The target was an antibiotic biosynthesis monooxygenase from Actinomadura.

Target sequence: MQKINIVRYQARPERADENQRLIEDVMAELGRDDPGGVRYAAFRLDGDTFLHIVVSEDGRDVLPSVPAFQEFQRELGDRLVPGTLSRTPAAQVGAYGFAAAEAAATAG

Starting nanobody, numbered sequentially along the chain: EVKLVESGGGLVQPGGSLRLSCAASGGIYGVIGTGWYRQTPGKQRDLVADITRRGVTYYGDSVKGRFTISRDNTKNTVYLQMNSLKPEDTAVYYCAREQLDSPDFDFDPNAYWGQGTQVTVSS

Predicted structure:
Amino acid sequence: MQKINIVRYQARPERADENQRLIEDVMAELGRDDPGGVRYAAFRLDGDTFLHIVVSEDGRDVLPSVPAFQEFQRELGDRLVPGTLSRTPAAQVGAYGFAAAEAAATAG
Amino acid sequence: EVKLVESGGGLVQPGGSLRLSCAASGGIYGVIGTGWYRQTPGKQRDLVADITRRGVTYYGDSVKGRFTISRDNTKNTVYLQMNSLKPEDTAVYYCAREQLDSPDFDFDPNAYWGQGTQVTVSS
Repeated sequence: MQKINIVRYQARPERADENQRLIEDVMAELGRDDPGGVRYAAFRLDGDTFLHIVVSEDGRDVLPSVPAFQEFQRELGDRLVPGTLSRTPAAQVGAYGFAAAEAAATAG
Repeated sequence: EVKLVESGGGLVQPGGSLRLSCAASGGIYGVIGTGWYRQTPGKQRDLVADITRRGVTYYGDSVKGRFTISRDNTKNTVYLQMNSLKPEDTAVYYCAREQLDSPDFDFDPNAYWGQGTQVTVSS
């Protein structure tokens, strides 16, 4: 059974670019290692706000074992605006176009 | 189980000072910040100050320069020094703590709250 969490927070303005780079490092490591068991997307919204969508398969906790994710989390509390962090469990009602992102980029 | 106990509230004249204490019991695993919020009747709780596990501070605009937050990790206690108090600072002050219960974003971000301590600034 999959578990879906949507995580949202606002980063302090002076730490937002760093927060983004740390997330990019996580995505690069996941791309290299391709461990499976997780689907993960992250977005930067206006106002230095970040949105993470994490889908975990069959109770596997993949992200905690990823060194880049450990680095992202180490100072996460220091990068947040207090009181802005939320987590919402979710059910997937659909998805379109996410698996084809690399092909679409070459067409543009 | 996390329990937060506030102390140090009271009645003080304008221009006076108070020091609030927030003693926490329970583990410190996953703590991202401990801080103070205040509430007047009929209003939402407003952030006053927060201090992270690593000592990074955050202050609401109305208290910058007058209030100082600090912590003593050996006592698991967070302090709020309130100087130059104004009648507008009158409120119930709540200690709150945010924690990550799991390292993979599977957490309950709702702050744990104390019962509150009254601060009244009046002649």

All structures and outcomes below were computed predictions, and none was measured experimentally.

## Mutant 1: T52L

T52L, in CDR2, gave a large predicted loss against the starting design. The binder's Thr52 had rested against target Asp78 and hydrogen-bonded to it, whereas the mutant could not be placed reliably. Leucine is bulkier and has no hydroxyl, which probably made it a poor partner for the carboxylate.

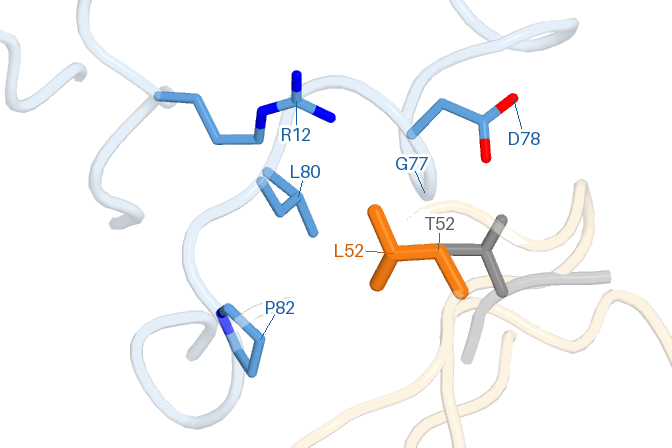
T52L near target Arg12, Gly77, Asp78 and Pro82, with the old side chain gray, the new one orange and target residues blue. These views use one predicted model apiece and draw its polar contacts as dashes; the text counts only contacts that most of the models share.

## Mutant 2: Y58F, D108I, P109T

Combining Y58F, D108I and P109T was predicted to be strongly deleterious, and left the binding mode uncertain. Binder Tyr58 had lain against target Arg12, Val81 and Pro82, Pro109 had met Leu85 and Ser86, and Asp108 had only grazed Arg87. A hydroxyl, a charge and a rigid ring disappeared together, so their effects could not be separated.

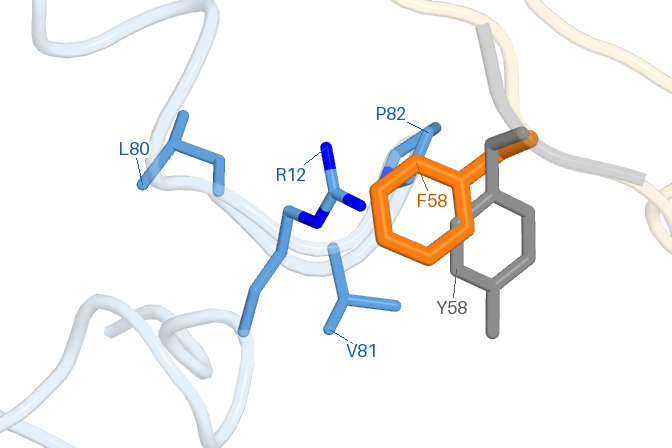
Y58F beside target Arg12, Leu80, Val81 and Pro82.

## Mutant 3: F107E

The CDR3 mutant F107E ranked far lower than the current lead, still the starting design. Binder Phe107 had contacted target Val7, Leu85 and Arg87, with a backbone hydrogen bond to the last. No dependable pose emerged with glutamate, suggesting that the nearby arginine could not compensate for putting a charge against nonpolar side chains.

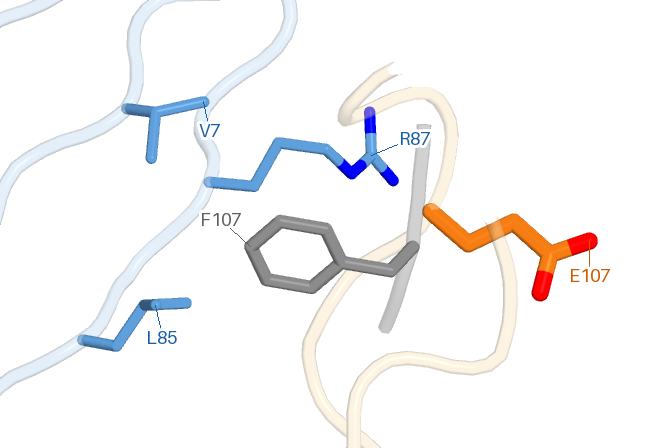
F107E with target Val7, Leu85 and Arg87.

## Mutant 4: R54S, P103G, F105E

Together, R54S, P103G and F105E produced a predicted loss. Binder Arg54 had formed a salt bridge with target Asp78, and Pro103 had contacted Pro64 and Gln73. The binder's Phe105 had sat among target Val7, Tyr40, His52, Val54, Phe69 and Phe72. Charging that largely hydrophobic pocket, loosening the loop or losing the salt bridge could each have contributed, but the mutant's placement was unresolved.

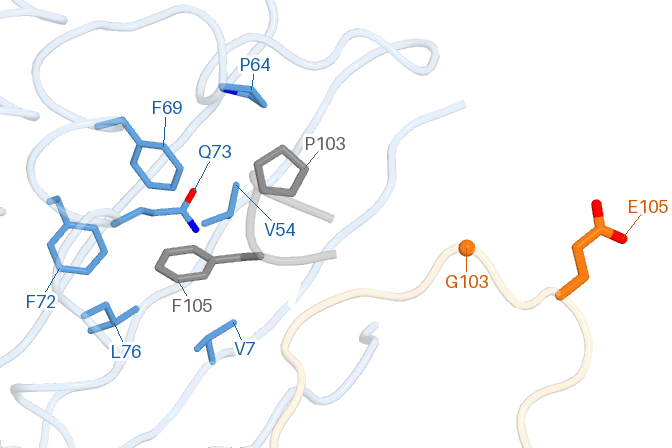
F105E and P103G laid onto the lead's pose, near target Val7, Pro64, Phe69 and Phe72.

## Mutant 5: F107D

A large predicted loss followed F107D, and the complex could not be modelled with confidence. Aspartate, like glutamate, offered target Val7 and Leu85 a carboxylate in place of an aromatic ring. Similar results with acids of both lengths pointed to a need for nonpolar bulk here.

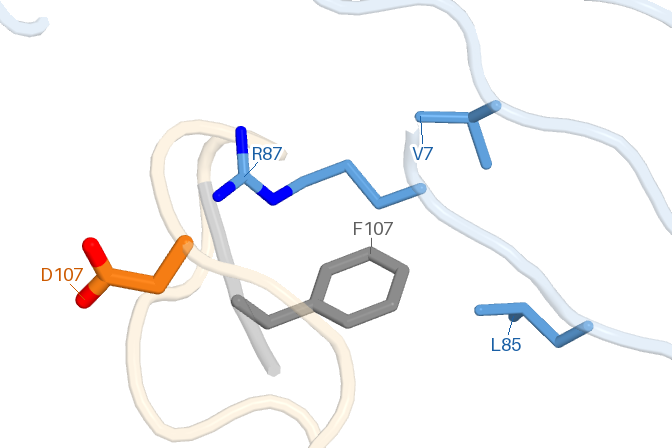
F107D with target Val7, Leu85 and Arg87.

## Mutant 6: V56E, D106L, D108E

The mutant carrying V56E, D106L and D108E ranked far lower and had no reliable pose. Binder Val56 had leaned on target Asp78, where a glutamate might be repelled. D106L removed the charge behind salt bridges to target Lys3 and Arg87, while D108E lengthened a marginal contact residue. No single cause was isolated.

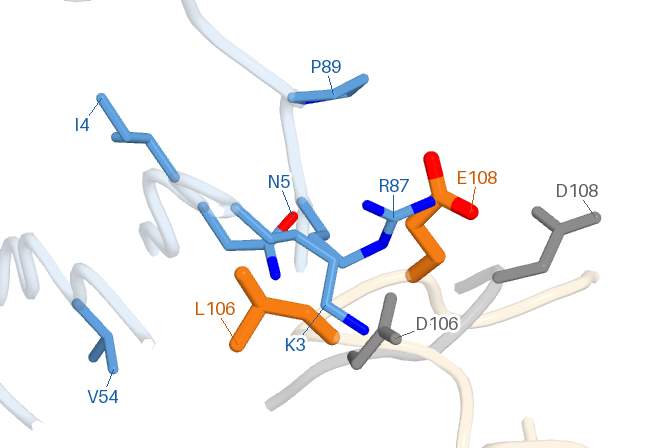
D106L and D108E laid onto the lead's pose, near target Lys3, Asn5 and Arg87.

## Mutant 7: R54F, V56A, F107M

R54F, V56A and F107M were jointly predicted to be highly deleterious. Binder Arg54 and Val56 had both engaged target Asp78, and the mutations removed the charge of one and shortened the other. Methionine kept position 107 hydrophobic but lacked the flat ring. Without a trustworthy pose, the share due to each stayed open.

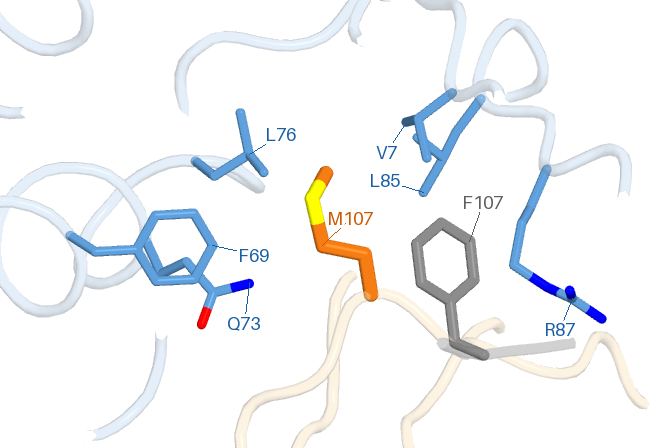
F107M laid onto the lead's pose, among target Val7, Phe69, Leu85 and Arg87.

## Mutant 8: F105P, D108G, P109A

With F105P, D108G and P109A, the design ranked far below the current lead and its placement became uncertain. The binder gave up the ring that had filled the pocket at target Phe69 and Phe72, and the proline beside Leu85 and Ser86. Changing prolines and glycines alters backbone freedom, so CDR3 may also have changed shape.

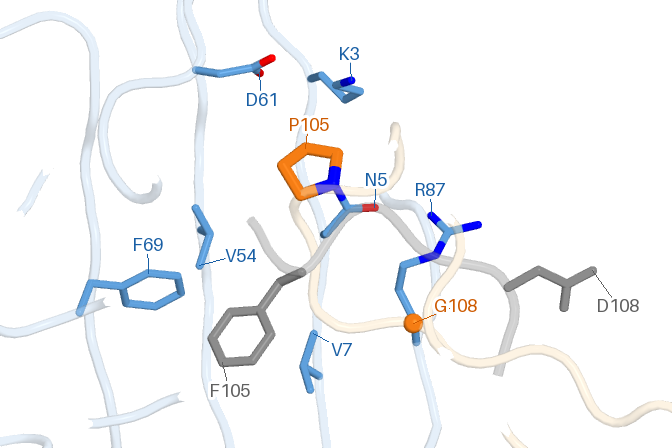
F105P and D108G laid onto the lead's pose, near target Val7, Asp61, Phe69 and Arg87.

## Mutant 9: T52S, P103E, D106S

T52S, P103E and D106S brought a large predicted loss, with no convincing pose. Serine kept a hydroxyl at binder position 52 but offered less surface to target Asp78. The other mutations replaced the proline beside target Pro64 and removed the acid paired with Lys3 and Arg87. Whether Ser52 alone would be tolerated remained unknown.

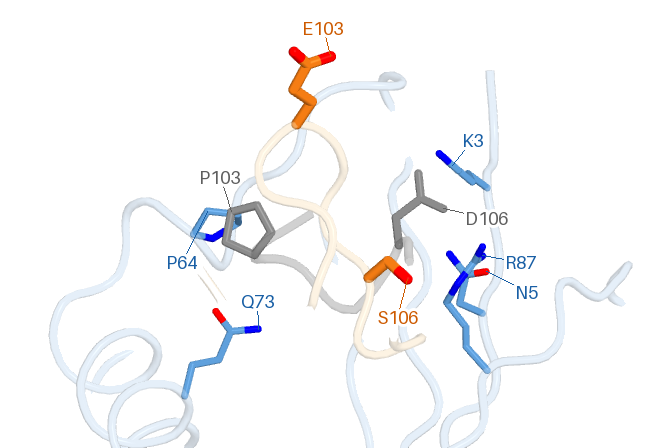
D106S and P103E with target Lys3, Pro64, Gln73 and Arg87.

## Mutant 10: Y58S

On its own, Y58S ranked far lower than the current lead. The binder's tyrosine had spanned target Arg12, Val81 and Pro82, and the serine mutant found no well-defined position. Since both residues carry a hydroxyl, the ring's reach and broad surface were probably what mattered.

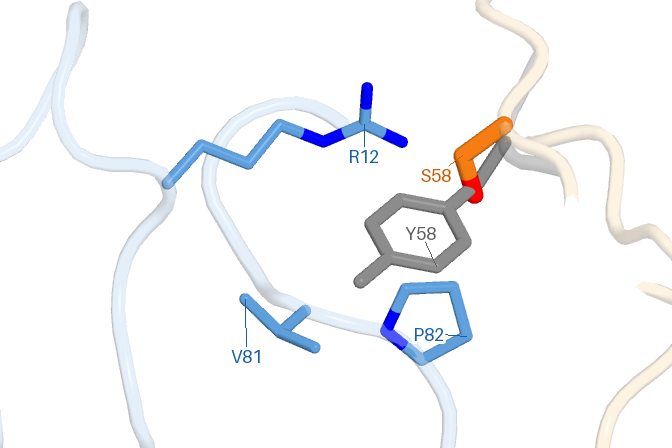
Y58S laid onto the lead's pose, beside target Arg12, Val81 and Pro82.

## Mutant 11: T52N

T52N was predicted to be deleterious. Asparagine can donate a hydrogen bond, as binder Thr52 had done to target Asp78, which may explain why it cost less than leucine. The pose was nevertheless uncertain, suggesting that threonine's compact shape counted alongside its polarity.

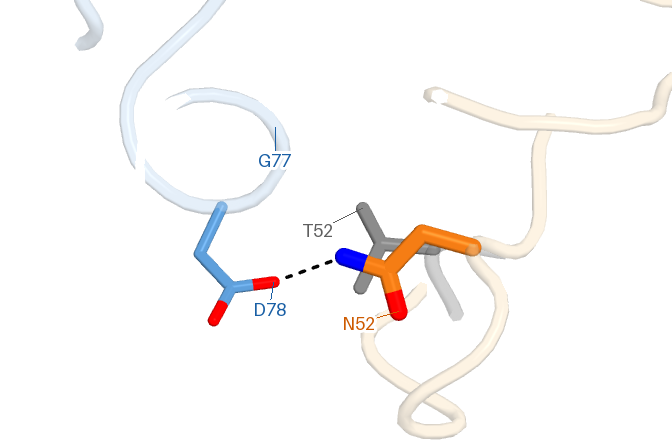
T52N next to target Gly77 and Asp78.

## Mutant 12: D104N, F105L, D108S

The combination of D104N, F105L and D108S ranked lower and yielded no dependable complex. Binder Asp104 had lain near target Asp61, so neutralizing it could have eased repulsion. Any such benefit was apparently outweighed, perhaps by leucine filling the aromatic pocket less fully than Phe105, or by the change at 108.

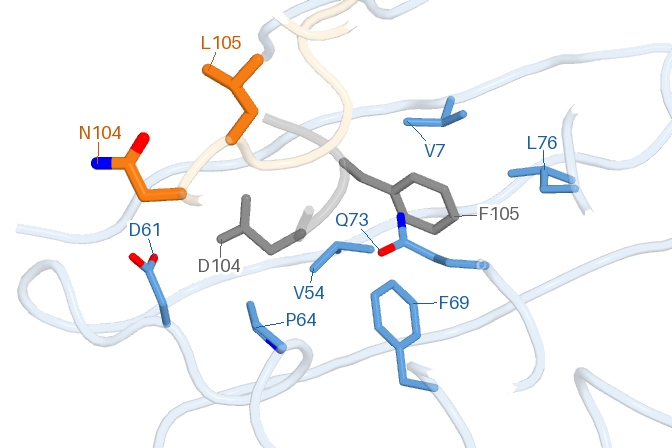
F105L and D104N laid onto the lead's pose, near target Val7, Asp61, Pro64 and Phe69.

## Mutant 13: I32L, R53L, D106A

I32L, R53L and D106A gave a large predicted gain, and all three were carried forward in the new lead. In CDR1, Leu32 reached target Leu76 and Leu80 as well as Gly77, which isoleucine had already touched. Binder Arg53 had brushed target Arg74, while Leu53 made no consistent contact.

The pose also shifted. Where Asp106 had paired with target Lys3 and Arg87, Ala106 nestled against Leu63, Pro64 and Phe69 and made backbone hydrogen bonds to Asp61 and Arg87. Binder Phe107 took over from Phe105 against target His52, Phe69 and Phe72, and Phe105 left Val7. Binder Arg54 and Asp104 no longer sat close to the like charges of target Arg74 and Asp61. Better hydrophobic packing and less repulsion plausibly explained the gain, though no one mutation could be credited.

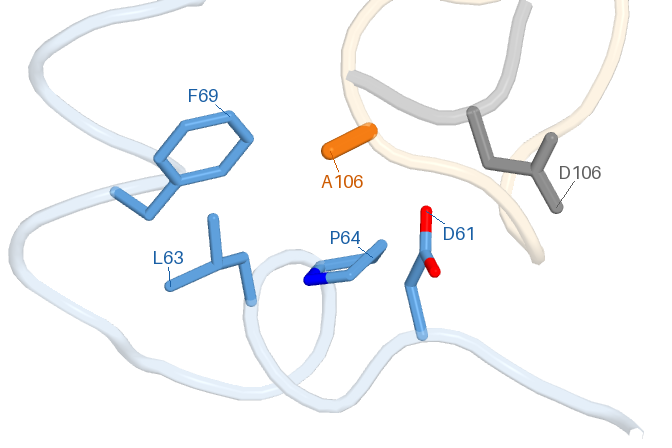
D106A with target Asp61, Leu63, Pro64 and Phe69, the old binder laid onto the new pose.

## Mutant 14: Y58W, D104N, F107N

Against the new lead, Y58W, D104N and F107N ranked far lower, without a reliable pose. Asparagine put a small polar group where binder Phe107 had met target Val7, His52, Phe69 and Phe72, a likely source of the loss. However, tryptophan might also have crowded target Arg12, Val81 and Pro82. Binder Asp104 had been peripheral.

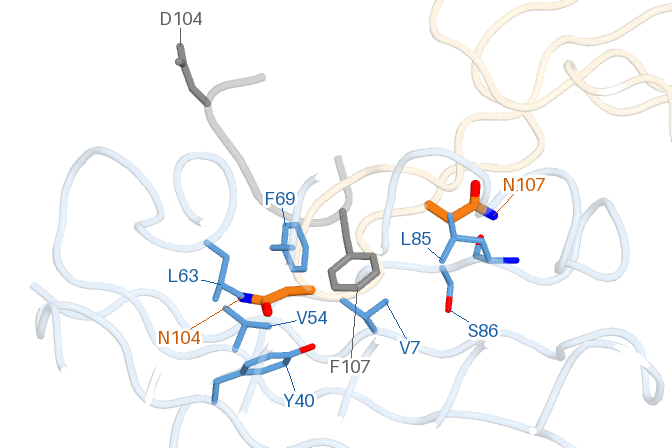
F107N and D104N laid onto the lead's pose, near target Val7, Tyr40, Leu63 and Phe69.

## Mutant 15: D104E

D104E was predicted to be neutral and was not retained. Both acids merely skimmed target Asp61 and Pro64, so the longer side chain appeared to offer nothing new at this edge of the interface.

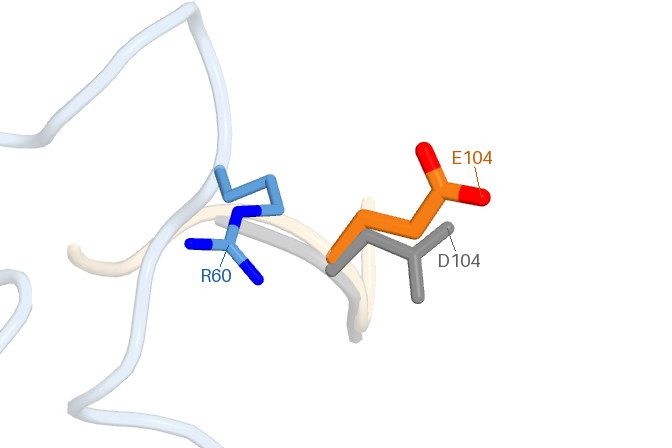
D104E near target Arg60.

## Mutant 16: T52K

T52K caused a large predicted loss. Lysine still touched target Asp78, but traded threonine's hydrogen bond to it for bonds to the backbone of Gly77 and Leu80. Binder Tyr37 gained contact with target Gly83. Meanwhile, binder Leu32, Val56 and Thr57 lost their respective contacts with Leu76, Asp78 and Arg12, and Arg54 approached target Arg74 again. The long side chain seemed to disturb its neighbours more than its new bonds could repay.

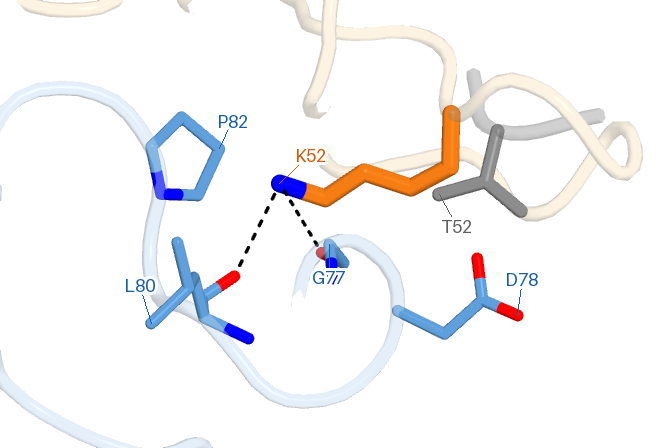
T52K with target Gly77, Asp78, Leu80 and Pro82.

## Mutant 17: F105E

F105E ranked higher and joined the current lead. Since the pose shift, binder Phe105 had made only glancing contacts with target Gly59, Asp61, Pro64 and Arg87. Glutamate formed a salt bridge with Arg87, and binder Phe107 gained a backbone hydrogen bond to Gln73. These apparently outweighed the nearby negative charge of target Asp61. The same mutation had been part of a loss in mutant 4, but in that mutant's parent, position 105 still occupied the hydrophobic pocket.

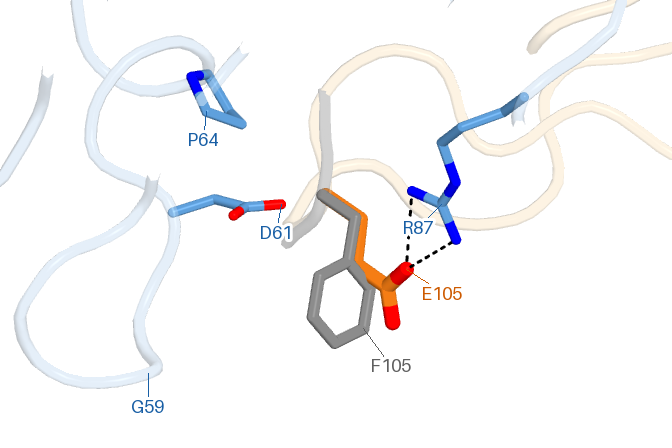
F105E with target Gly59, Asp61, Pro64 and Arg87.

## Mutant 18: V56D, T57Q, E98L

Adding V56D, T57Q and E98L was predicted to be strongly deleterious and left the pose unresolved. V56D introduced an acid beside target Asp78, and E98L removed the side chain that had hydrogen-bonded to the backbone of target Gly83. Either could have hurt. Binder Thr57 had held Arg12 by a backbone hydrogen bond, making its replacement harder to interpret.

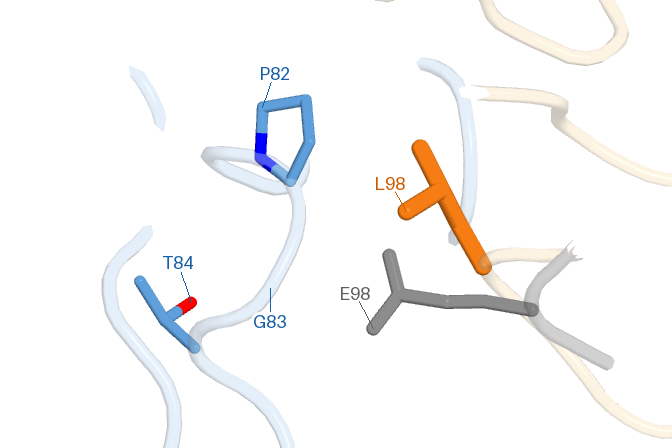
E98L laid onto the lead's pose, beside target Pro82, Gly83 and Thr84.

## Mutant 19: V56M

V56M ranked about level with the current lead, which kept its valine. Methionine preserved the contact with target Asp78 and also reached Arg12. The contacts did not explain why this addition brought no predicted gain.

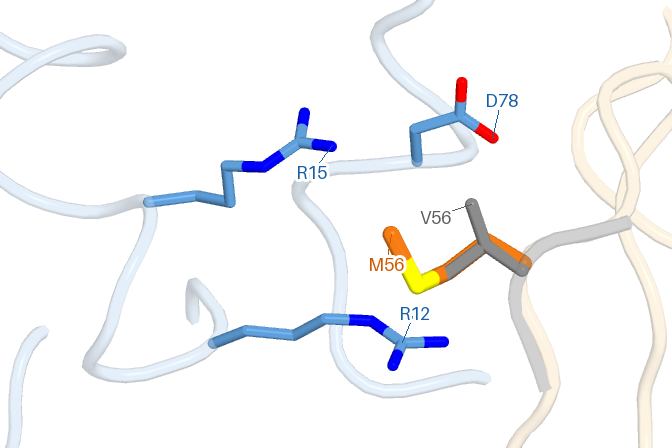
V56M with target Arg12, Arg15 and Asp78.

## The final design

The best design overall was mutant 17, carrying I32L, R53L, F105E and D106A. It ranked far higher than the start, and its interface was predicted with confidence.

Final sequence: EVKLVESGGGLVQPGGSLRLSCAASGGIYGVLGTGWYRQTPGKQRDLVADITLRGVTYYGDSVKGRFTISRDNTKNTVYLQMNSLKPEDTAVYYCAREQLDSPDEAFDPNAYWGQGTQVTVSS

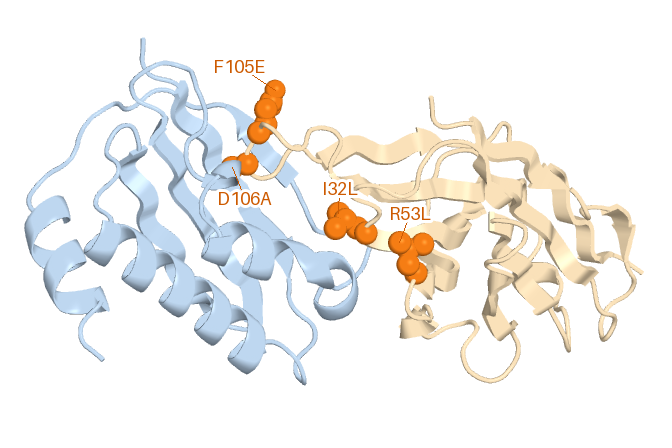
The final complex, with the target pale blue, the binder pale orange and side chains that differ from the start as orange spheres.

## What this target wanted from a binder

The predictions favored an aromatic side chain in the pocket lined by target Val7, His52, Phe69 and Phe72, supplied in the final pose by binder Phe107. Beside it, small Ala106 fitted against target Leu63 and Phe69, and backbone hydrogen bonds tied this stretch to Asp61, Gln73 and Arg87. Outside the pocket, binder Glu105 and Asp108 paired with target Arg87, while Pro109 lay against Leu85. Binder Leu32 added hydrophobic contact with target Leu76 and Leu80, although it, Leu53 and Ala106 were only introduced together.

In CDR2, the favored arrangement surrounded target Asp78 with a compact hydrogen-bond donor at 52, valine or methionine at 56, and Arg54, which also formed a salt bridge with Glu75. The ring of binder Tyr58 covered target Arg12, Val81 and Pro82, with Leu47 and Asp50 also meeting Pro82. Binder Thr57 and Glu98 supplied hydrogen bonds to target Arg12 and Gly83.

The predictions argued against acids at 107, larger residues at 52 and removal of the ring at 58. Acids at 56 were also suspect, though seen only in combinations. A charge at 105 was favored once that position had left the pocket, so each side chain was best judged in the pose of the current lead.